Shaping a minibinder against a putative kinase from Bacillales

A phenylalanine sits at the start of a glycine-rich loop in our target, a putative kinase from Bacillales. That loop and the helices beside it form the site for a 63-residue minibinder with three helices. All structures and binding effects here are computed rather than measured, so they may be mistaken.

The target sequence: MSKLIMLVGLPGAGKSTFAKELAIKETAVILSSDALKEELFPGGYDEKIDPIVFNELYTRAFNNITKGISVILDATNVASGTRVAALKRYSNCEKICYYISTPIEVCRKRNSLRDKPVSDTAIMRMHNSLEIPTVSEGFHKVCIV

The starting binder: QSEYLRLQRLFSKGDAKKVRAAAQARKKELEGESGRKVSKEDFQKLAVEAYEAMKKKKREAAQ

Here is the predicted structure of the unmutated complex.
């Protein structure tokens, strides 16, 4: 019925552009970690507070799914363990992953031109930590883009 | 990773907004006391402090 759609990709991969197009196709709301961080802590954010911010993101997704509204989770989502844990929060929905596999050098270039770039060190850390998503994590479908 | 997920589970709906509100209240207090504006970097520290206080409160309640 409703869909929980999780994007996976590095900063600069094109997740937000892809999310906007997909949201129209799927009649889904976009819940973006970057947008939520700016909503809660405009002007400055320390990643130490990620746990409370991501709990809020997932709670908002839960509220939409229980109302029958499809959701796109727009965040880097590079770690399999965190994806698996997030998926366990939801039932009675189709769970879909889009892995946006933009090459690291393109991601680094695009990120450097953003209004609020992530540090190059952080991009490299995410790249090295990236675990390619699989259906065994609890997705009904994984699409590589 | 495991500790990150445990921390996530401590929090309830609206707790992120409470941390924000506490950090903003502390910012106003400091600006009133000093007459100086709180910088972006200092606000990040206030947000972390507010988060740590909330985390401690949640852990004590869960004992």
């Amino acid at each position: 019925m409703s869909k929980l759609i999780m994007l996976v990709g590095l900063p600069g991969a094109g997740k937000s552009t892809f999310a906007k197009e997909l949201a129209i196709k799927e009649t889904a709301v976009i819940l973006s970690s970057d947008a939520l961080k700016e909503e809660l802590f405009p002007g400055g954010y320390d990643e130490k507070i990620d746990p409370i911010v991501f709990n809020e993101l997932y709670t908002r997704a839960f509220n939409n799914i229980t109302k029958g509204i499809s959701v796109i989770l727009d965040a880097t989502n590079v770690a399999s363990g965190t994806r698996v844990a997030a998926l366990k929060r939801y039932s009675n929905c189709e769970k879909i992953c889009y892995y946006i596999s933009t090459p690291i050098e393109v991601c680094r270039k695009r990120n450097s031109l953003r209004d609020k770039p992530v540090s190059d060190t952080a991009i490299m850390r995410m790249h090295n930590s990236l675990e390619i998503p699989t259906v065994s994590e609890g997705f009904h479908k994984v699409c590589i883009v | 990773q495991s500790e990150y997920l445990r921390l996530q589970r401590l929090f309830s709906k609206g707790d992120a907004k409470k941390v924000r509100a506490a950090a903003q209240a502390r910012k106003k207090e400091l600006e009133g006391e000093s007459g100086r504006k709180v910088s972006k970097e200092d606000f990040q520290k206030l947000a972390v402090e507010a988060y740590e206080a909330m985390k401690k409160k949640k852990r004590e309640a869960a004992q």

Binder helix 1 lies by the target's Pro51 and Thr82, helix 2 by its Phe41 and Ile52, and helix 3 along the loop. Each candidate is made from, and compared with, the best design so far, which we call the template.

We begin with Q44Y, and predicted affinity falls sharply. The binder's Gln44, in helix 3, rests against Gly44 and Tyr45 of the target loop. With tyrosine there, the binder cannot be placed reliably. A rigid ring may fit poorly against this stretch of backbone.

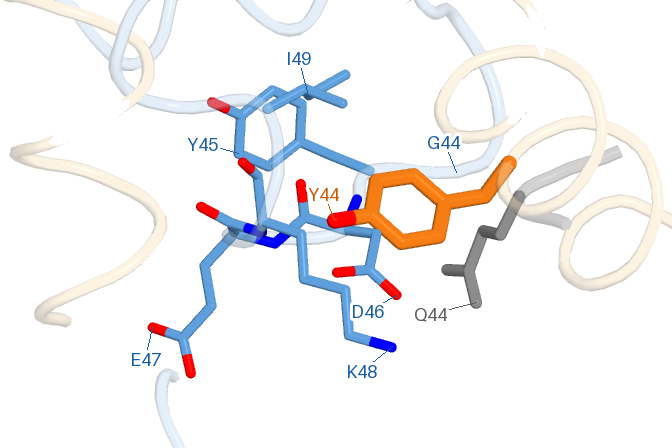
Q44Y laid onto the template's pose near target Gly44, Tyr45 and Asp46, with the old side chain gray, the new one orange and target residues blue. Only one of the repeated predictions is pictured each time, with dashes for its possible hydrogen bonds; a bond that most other predictions lack is treated as absent in the text.

Next comes R20A, which is favored by the calculation. Arg20, in binder helix 2, hydrogen-bonds to the backbone of target Glu39 and touches Leu40 and Phe41. Alanine gives up the bond but keeps both hydrophobic neighbors. Elsewhere, binder Phe43 gains target Gly43 and Gly44, while binder Ala16 leaves Leu40. Perhaps the shorter side chain lets the binder settle against the loop. This becomes the template.

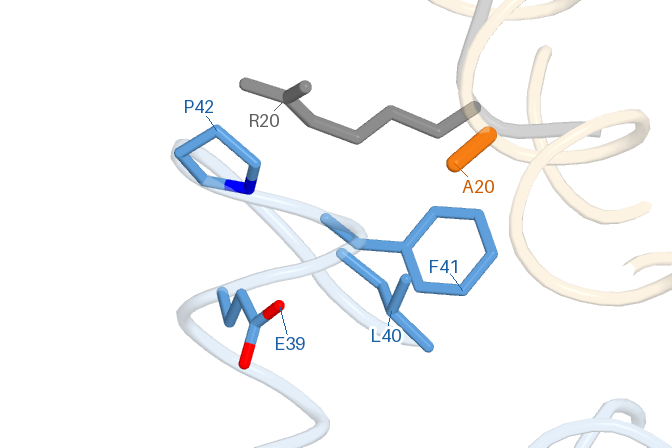
R20A beside target Glu39, Leu40 and Phe41.

A47N is predicted to be strongly deleterious. Ala47, in binder helix 3, sits against target Phe41, and the asparagine variant yields no dependable complex. A larger, polar amide is probably a poor substitute for a methyl group against that ring.

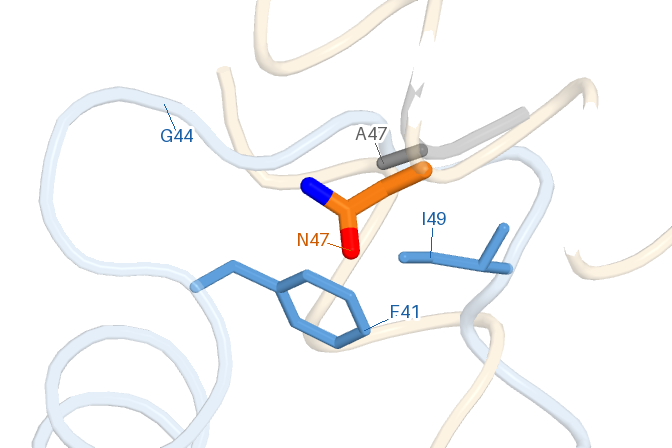
A47N laid onto the template's pose, with target Phe41, Gly44 and Ile49.

With L5S/Y51W, the modelled interaction gets much weaker. Binder Leu5 normally covers target Thr82 and Ala85, and binder Tyr51 meets Ile49 and Ile52. Serine removes hydrophobic surface and tryptophan adds bulk, but with both changed and no trustworthy structure, we cannot assign the blame.

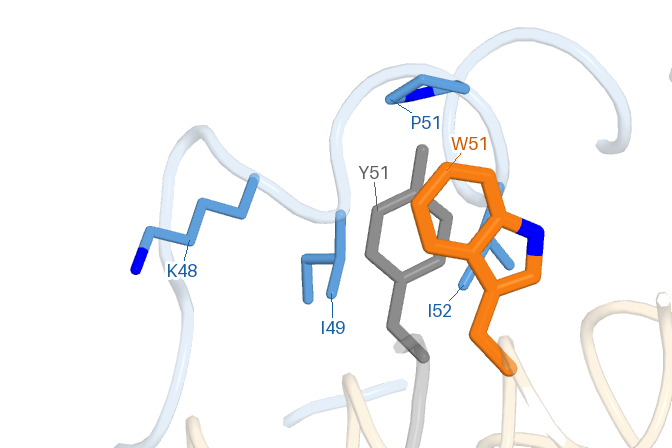
Y51W among target Lys48, Ile49, Pro51 and Ile52.

For K40L, the predicted effect is strongly negative. Lys40, in binder helix 3, lies along target Gly43 and Gly44, and with leucine the binder's position becomes uncertain. Glycines leave their polar backbone exposed, which may make a branched hydrocarbon an unsuitable neighbor.

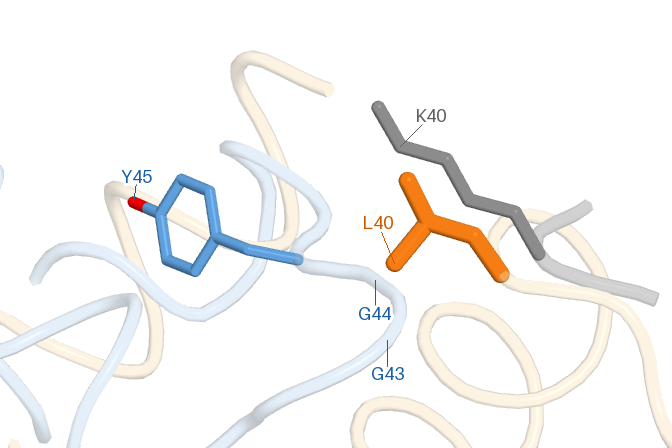
K40L laid onto the template's pose, by target Gly43, Gly44 and Tyr45.

Now take Y4F/Q44K, where predicted affinity rises. Without its hydroxyl, the ring at binder position 4 keeps target Asp50, Pro51 and Thr82 and adds Phe54. Binder Gln44, which in this template hydrogen-bonds to the backbone of target Tyr45, becomes a lysine that loses the bond, stays on Gly44 and Tyr45, and reaches Asp46. Either aromatic packing or charge attraction could be helping. Both mutations enter the template.

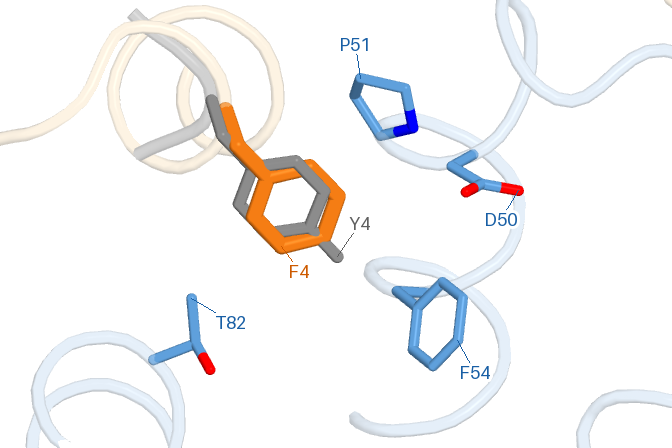
Y4F with target Asp50, Pro51, Phe54 and Thr82.

On this new template, A47N is heavily disfavored by the calculation. Binder Ala47 still faces target Phe41, and asparagine again leaves no credible arrangement. The same result in two backgrounds supports the idea of a tight, nonpolar spot.

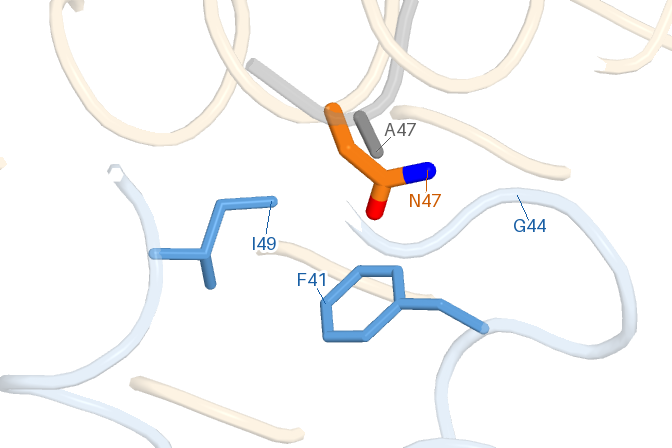
A47N overlaid on the template's pose near target Phe41, Gly44 and Ile49.

F4Y/F11W makes the modelled interaction weaker. The restored binder Tyr4 loses target Phe54. In the binder's first loop, Trp11 keeps the contact with target Ile52 and the backbone hydrogen bond to Asn55, but leans on Asn55 in place of Pro51. Binder Gln8 also loses its hydrogen bond to target Arg89, and binder Lys13 leaves Thr59. The larger ring may shift this region, though neither mutation is tested alone.

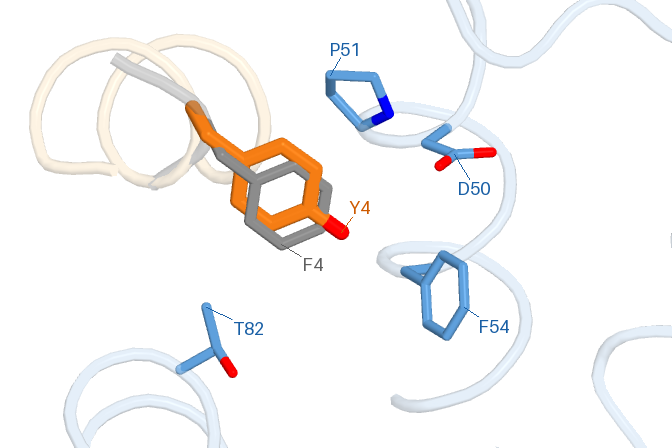
F4Y next to target Asp50, Pro51, Phe54 and Thr82.

With F4V, predicted affinity falls. Binder Phe4 spans target Asp50, Pro51, Phe54 and Thr82, whereas valine only grazes Pro51. One helical turn away, binder Gln8 loses target Asn55, Tyr58 and the bond to Arg89. Being hydrophobic seems insufficient here without the reach of a ring.

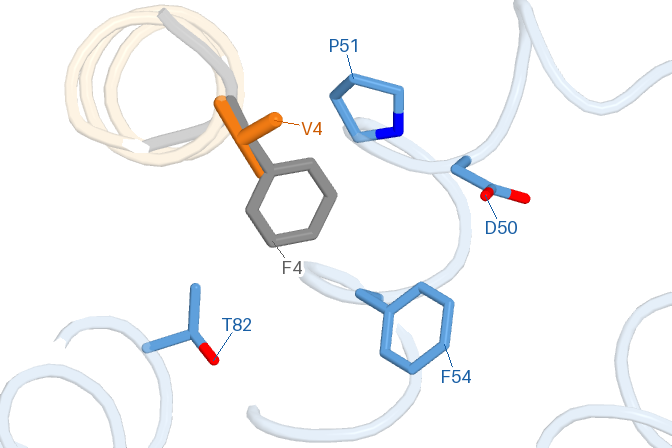
F4V facing target Asp50, Pro51, Phe54 and Thr82.

The candidate L7W is predicted to be deleterious. Leu7, in binder helix 1, rests on target Pro51, which the tryptophan hardly reaches despite its size. Neighboring Gln8 loses both target Pro51 and its bond to Arg89, suggesting that the indole disturbs how the helix sits.

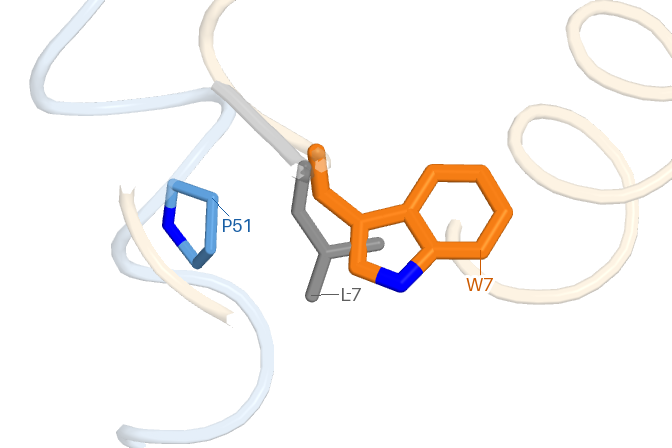
L7W beside target Pro51.

A20E/Q24K has a large negative predicted effect. In binder helix 2, Ala20 sits against target Leu40 and Phe41, and Gln24 brushes Pro42. Neither replacement holds a consistent contact, and the binder adopts a different pose. A carboxylate beside hydrophobic residues is a plausible cause, but the lysine may contribute.

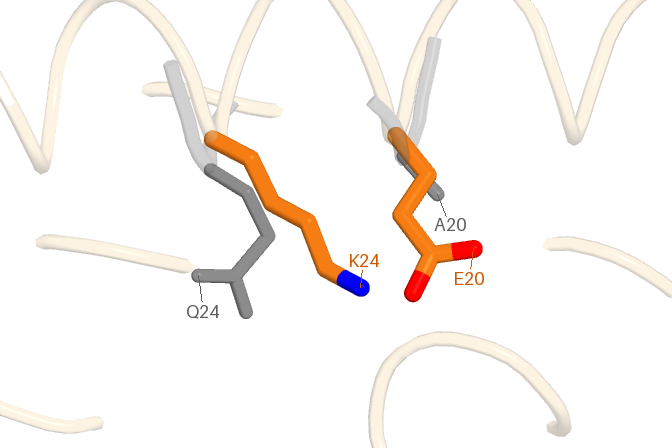
A20E/Q24K with the old binder laid onto the new pose, where no target residue is close enough to draw.

F4Y/L7D is predicted to be beneficial. Binder Tyr4 keeps target Asp50, Pro51 and Thr82 but loses Phe54, and Asp7 touches Pro51 as leucine does. Binder Tyr51 gains Pro51, while Gln8 loses its bond to target Arg89. These contacts do not readily explain the gain, though they show that a design can improve without Phe54 or Arg89. We carry both mutations forward.

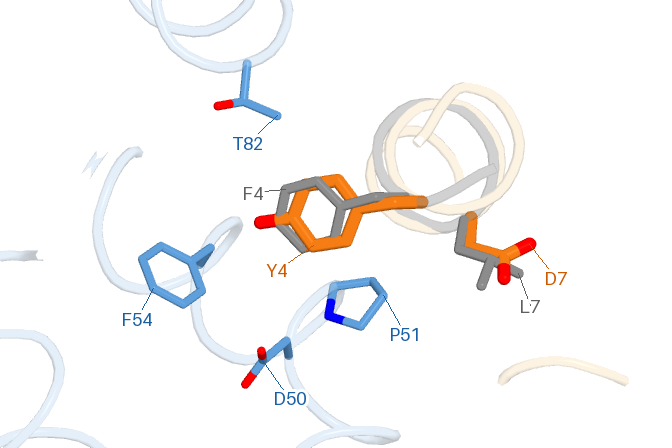
F4Y/L7D with target Asp50, Pro51, Phe54 and Thr82.

K13S/K40S leaves predicted affinity about the same. In the binder's loop, Ser13 retains only a trace of the lysine's contact with target Thr59. At binder position 40, packing against target Gly44 gives way to a serine hydrogen bond with the backbone of Gly43. The changes may offset each other, or both may matter little. The template stays.

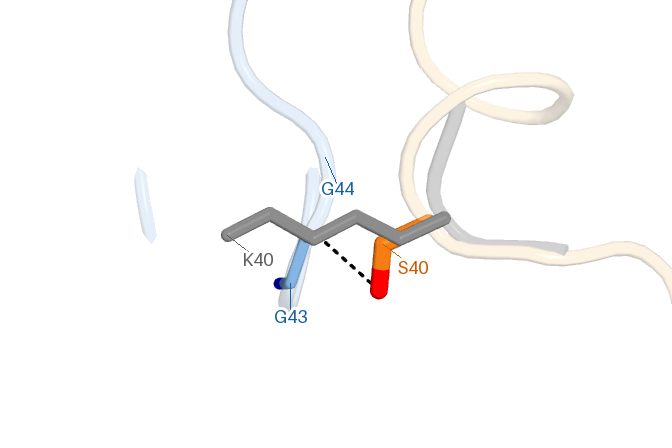
K40S by target Gly43 and Gly44.

The calculation strongly disfavors D15A/A16L. Early in binder helix 2, both Asp15 and Ala16 touch target Ile52, and Ala16 also meets Glu56. The variant has no reliable placement. Leucine may crowd the interface, or removing aspartate may destabilize the start of the helix.

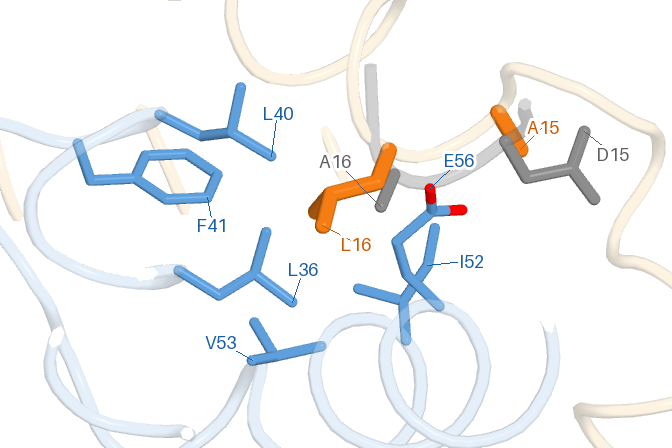
D15A/A16L near target Leu40, Phe41, Ile52 and Glu56.

Under D15R/K40R, predicted affinity falls steeply. Binder Arg40 keeps the lysine's contact with target Gly44, but Arg15 only skims Ile52, where aspartate sits closely. The losses spread: binder Tyr4 leaves target Asp50, Gln8 leaves Pro51, and Phe11 loses its backbone hydrogen bond to Asn55. That pattern casts suspicion on position 15 without isolating it.

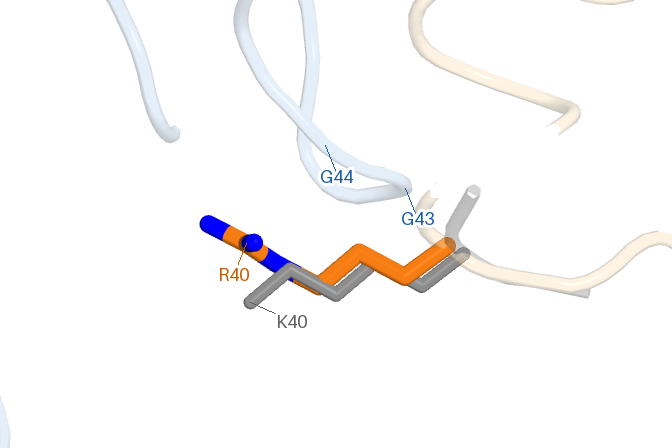
K40R alongside target Gly43 and Gly44.

D7E/F43V is predicted to be neutral, and the template is unchanged. Binder Glu7 preserves both the negative charge and the contact with target Pro51. In helix 3, Phe43 covers target Phe41, Gly43 and Gly44, while valine keeps only Gly43. That lost packing seems to cost little, unless the glutamate compensates.

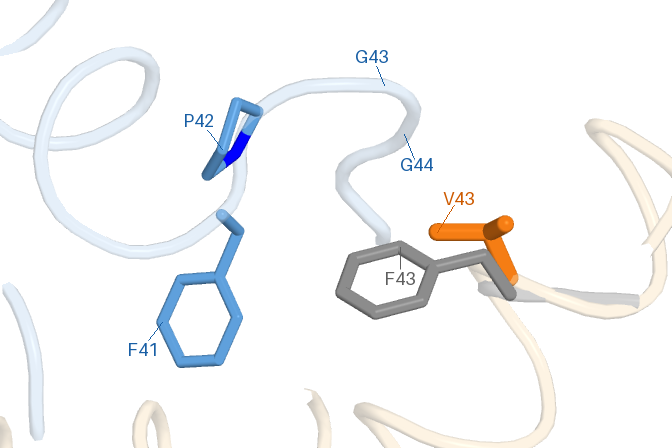
F43V against target Phe41, Pro42, Gly43 and Gly44.

With K40L/V48K, the modelled interaction gets far weaker. In the template, binder Lys40 touches target Gly44, and binder Val48 meets Asp46 and Ile49. No convincing complex emerges for the variant. Since K40L alone is strongly disfavored in the starting design, we learn little about Lys48 in the binder.

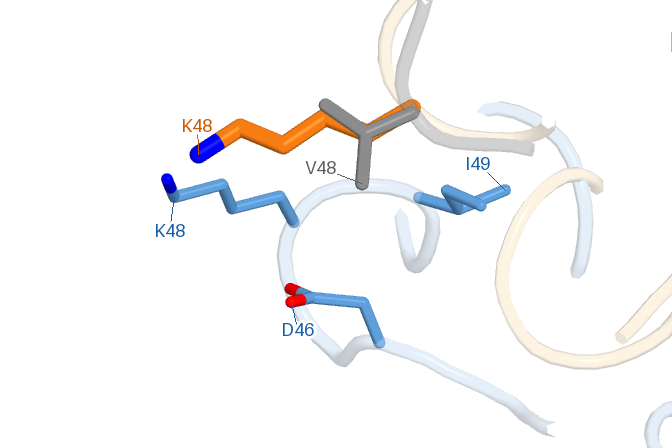
V48K laid onto the template's pose, with target Asp46, Lys48 and Ile49.

For F43L, the predicted effect is neutral. Where binder Phe43 lies against target Phe41, Gly43 and Gly44, leucine makes only glancing contact with Pro42 and those glycines. Binder Lys44 also loses target Tyr45, and Val48 loses Ile49. The ring appears dispensable, although the template keeps it.

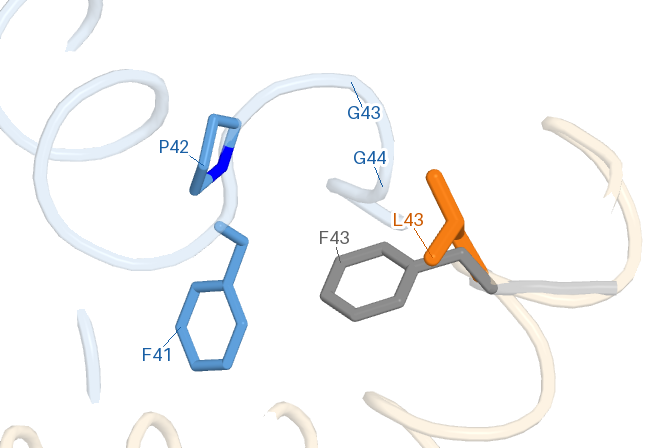
F43L near target Phe41, Pro42, Gly43 and Gly44.

The best design of the series is therefore the F4Y/L7D candidate. With position 4 back at tyrosine, it differs from the start by L7D/R20A/Q44K. The calculation favors it greatly over the starting binder and models its interface with confidence.

Its sequence: QSEYLRDQRLFSKGDAKKVAAAAQARKKELEGESGRKVSKEDFKKLAVEAYEAMKKKKREAAQ

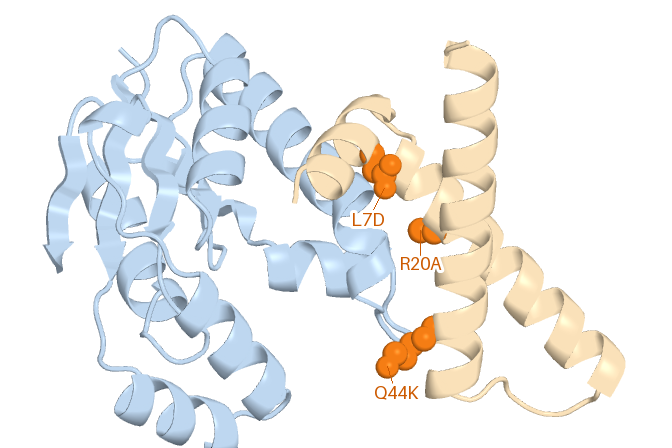
The whole final complex, with the target pale blue, the binder pale orange and the side chains of L7D/R20A/Q44K as orange spheres.

So what does this target want? Around its Pro51 and Ile52, the predictions favor aromatic side chains from the binder: tyrosine or phenylalanine at position 4, Phe11 with its backbone bond to target Asn55, and Tyr51. Binder position 7 accepts aspartate or glutamate. Around target Phe41, they favor small nonpolar residues, notably binder Ala20 and Ala47, and they favor keeping Asp15 and Ala16 together by target Ile52. Along the target loop, they lean toward polar side chains, with lysine or serine at binder position 40 and lysine at 44, although the serine and Lys44 are each introduced only in a pair. Position 43 tolerates smaller hydrophobic residues.

In the binder, the predictions argue against valine at 4, tryptophan at 7, leucine at 40, tyrosine at 44 and asparagine at 47. Less certainly, because the evidence comes from paired mutations, they also discourage tryptophan at 11 or 51, arginine at 15, leucine at 16 and glutamate at 20. Across this site, they favor side chains that fit the available space over added bulk.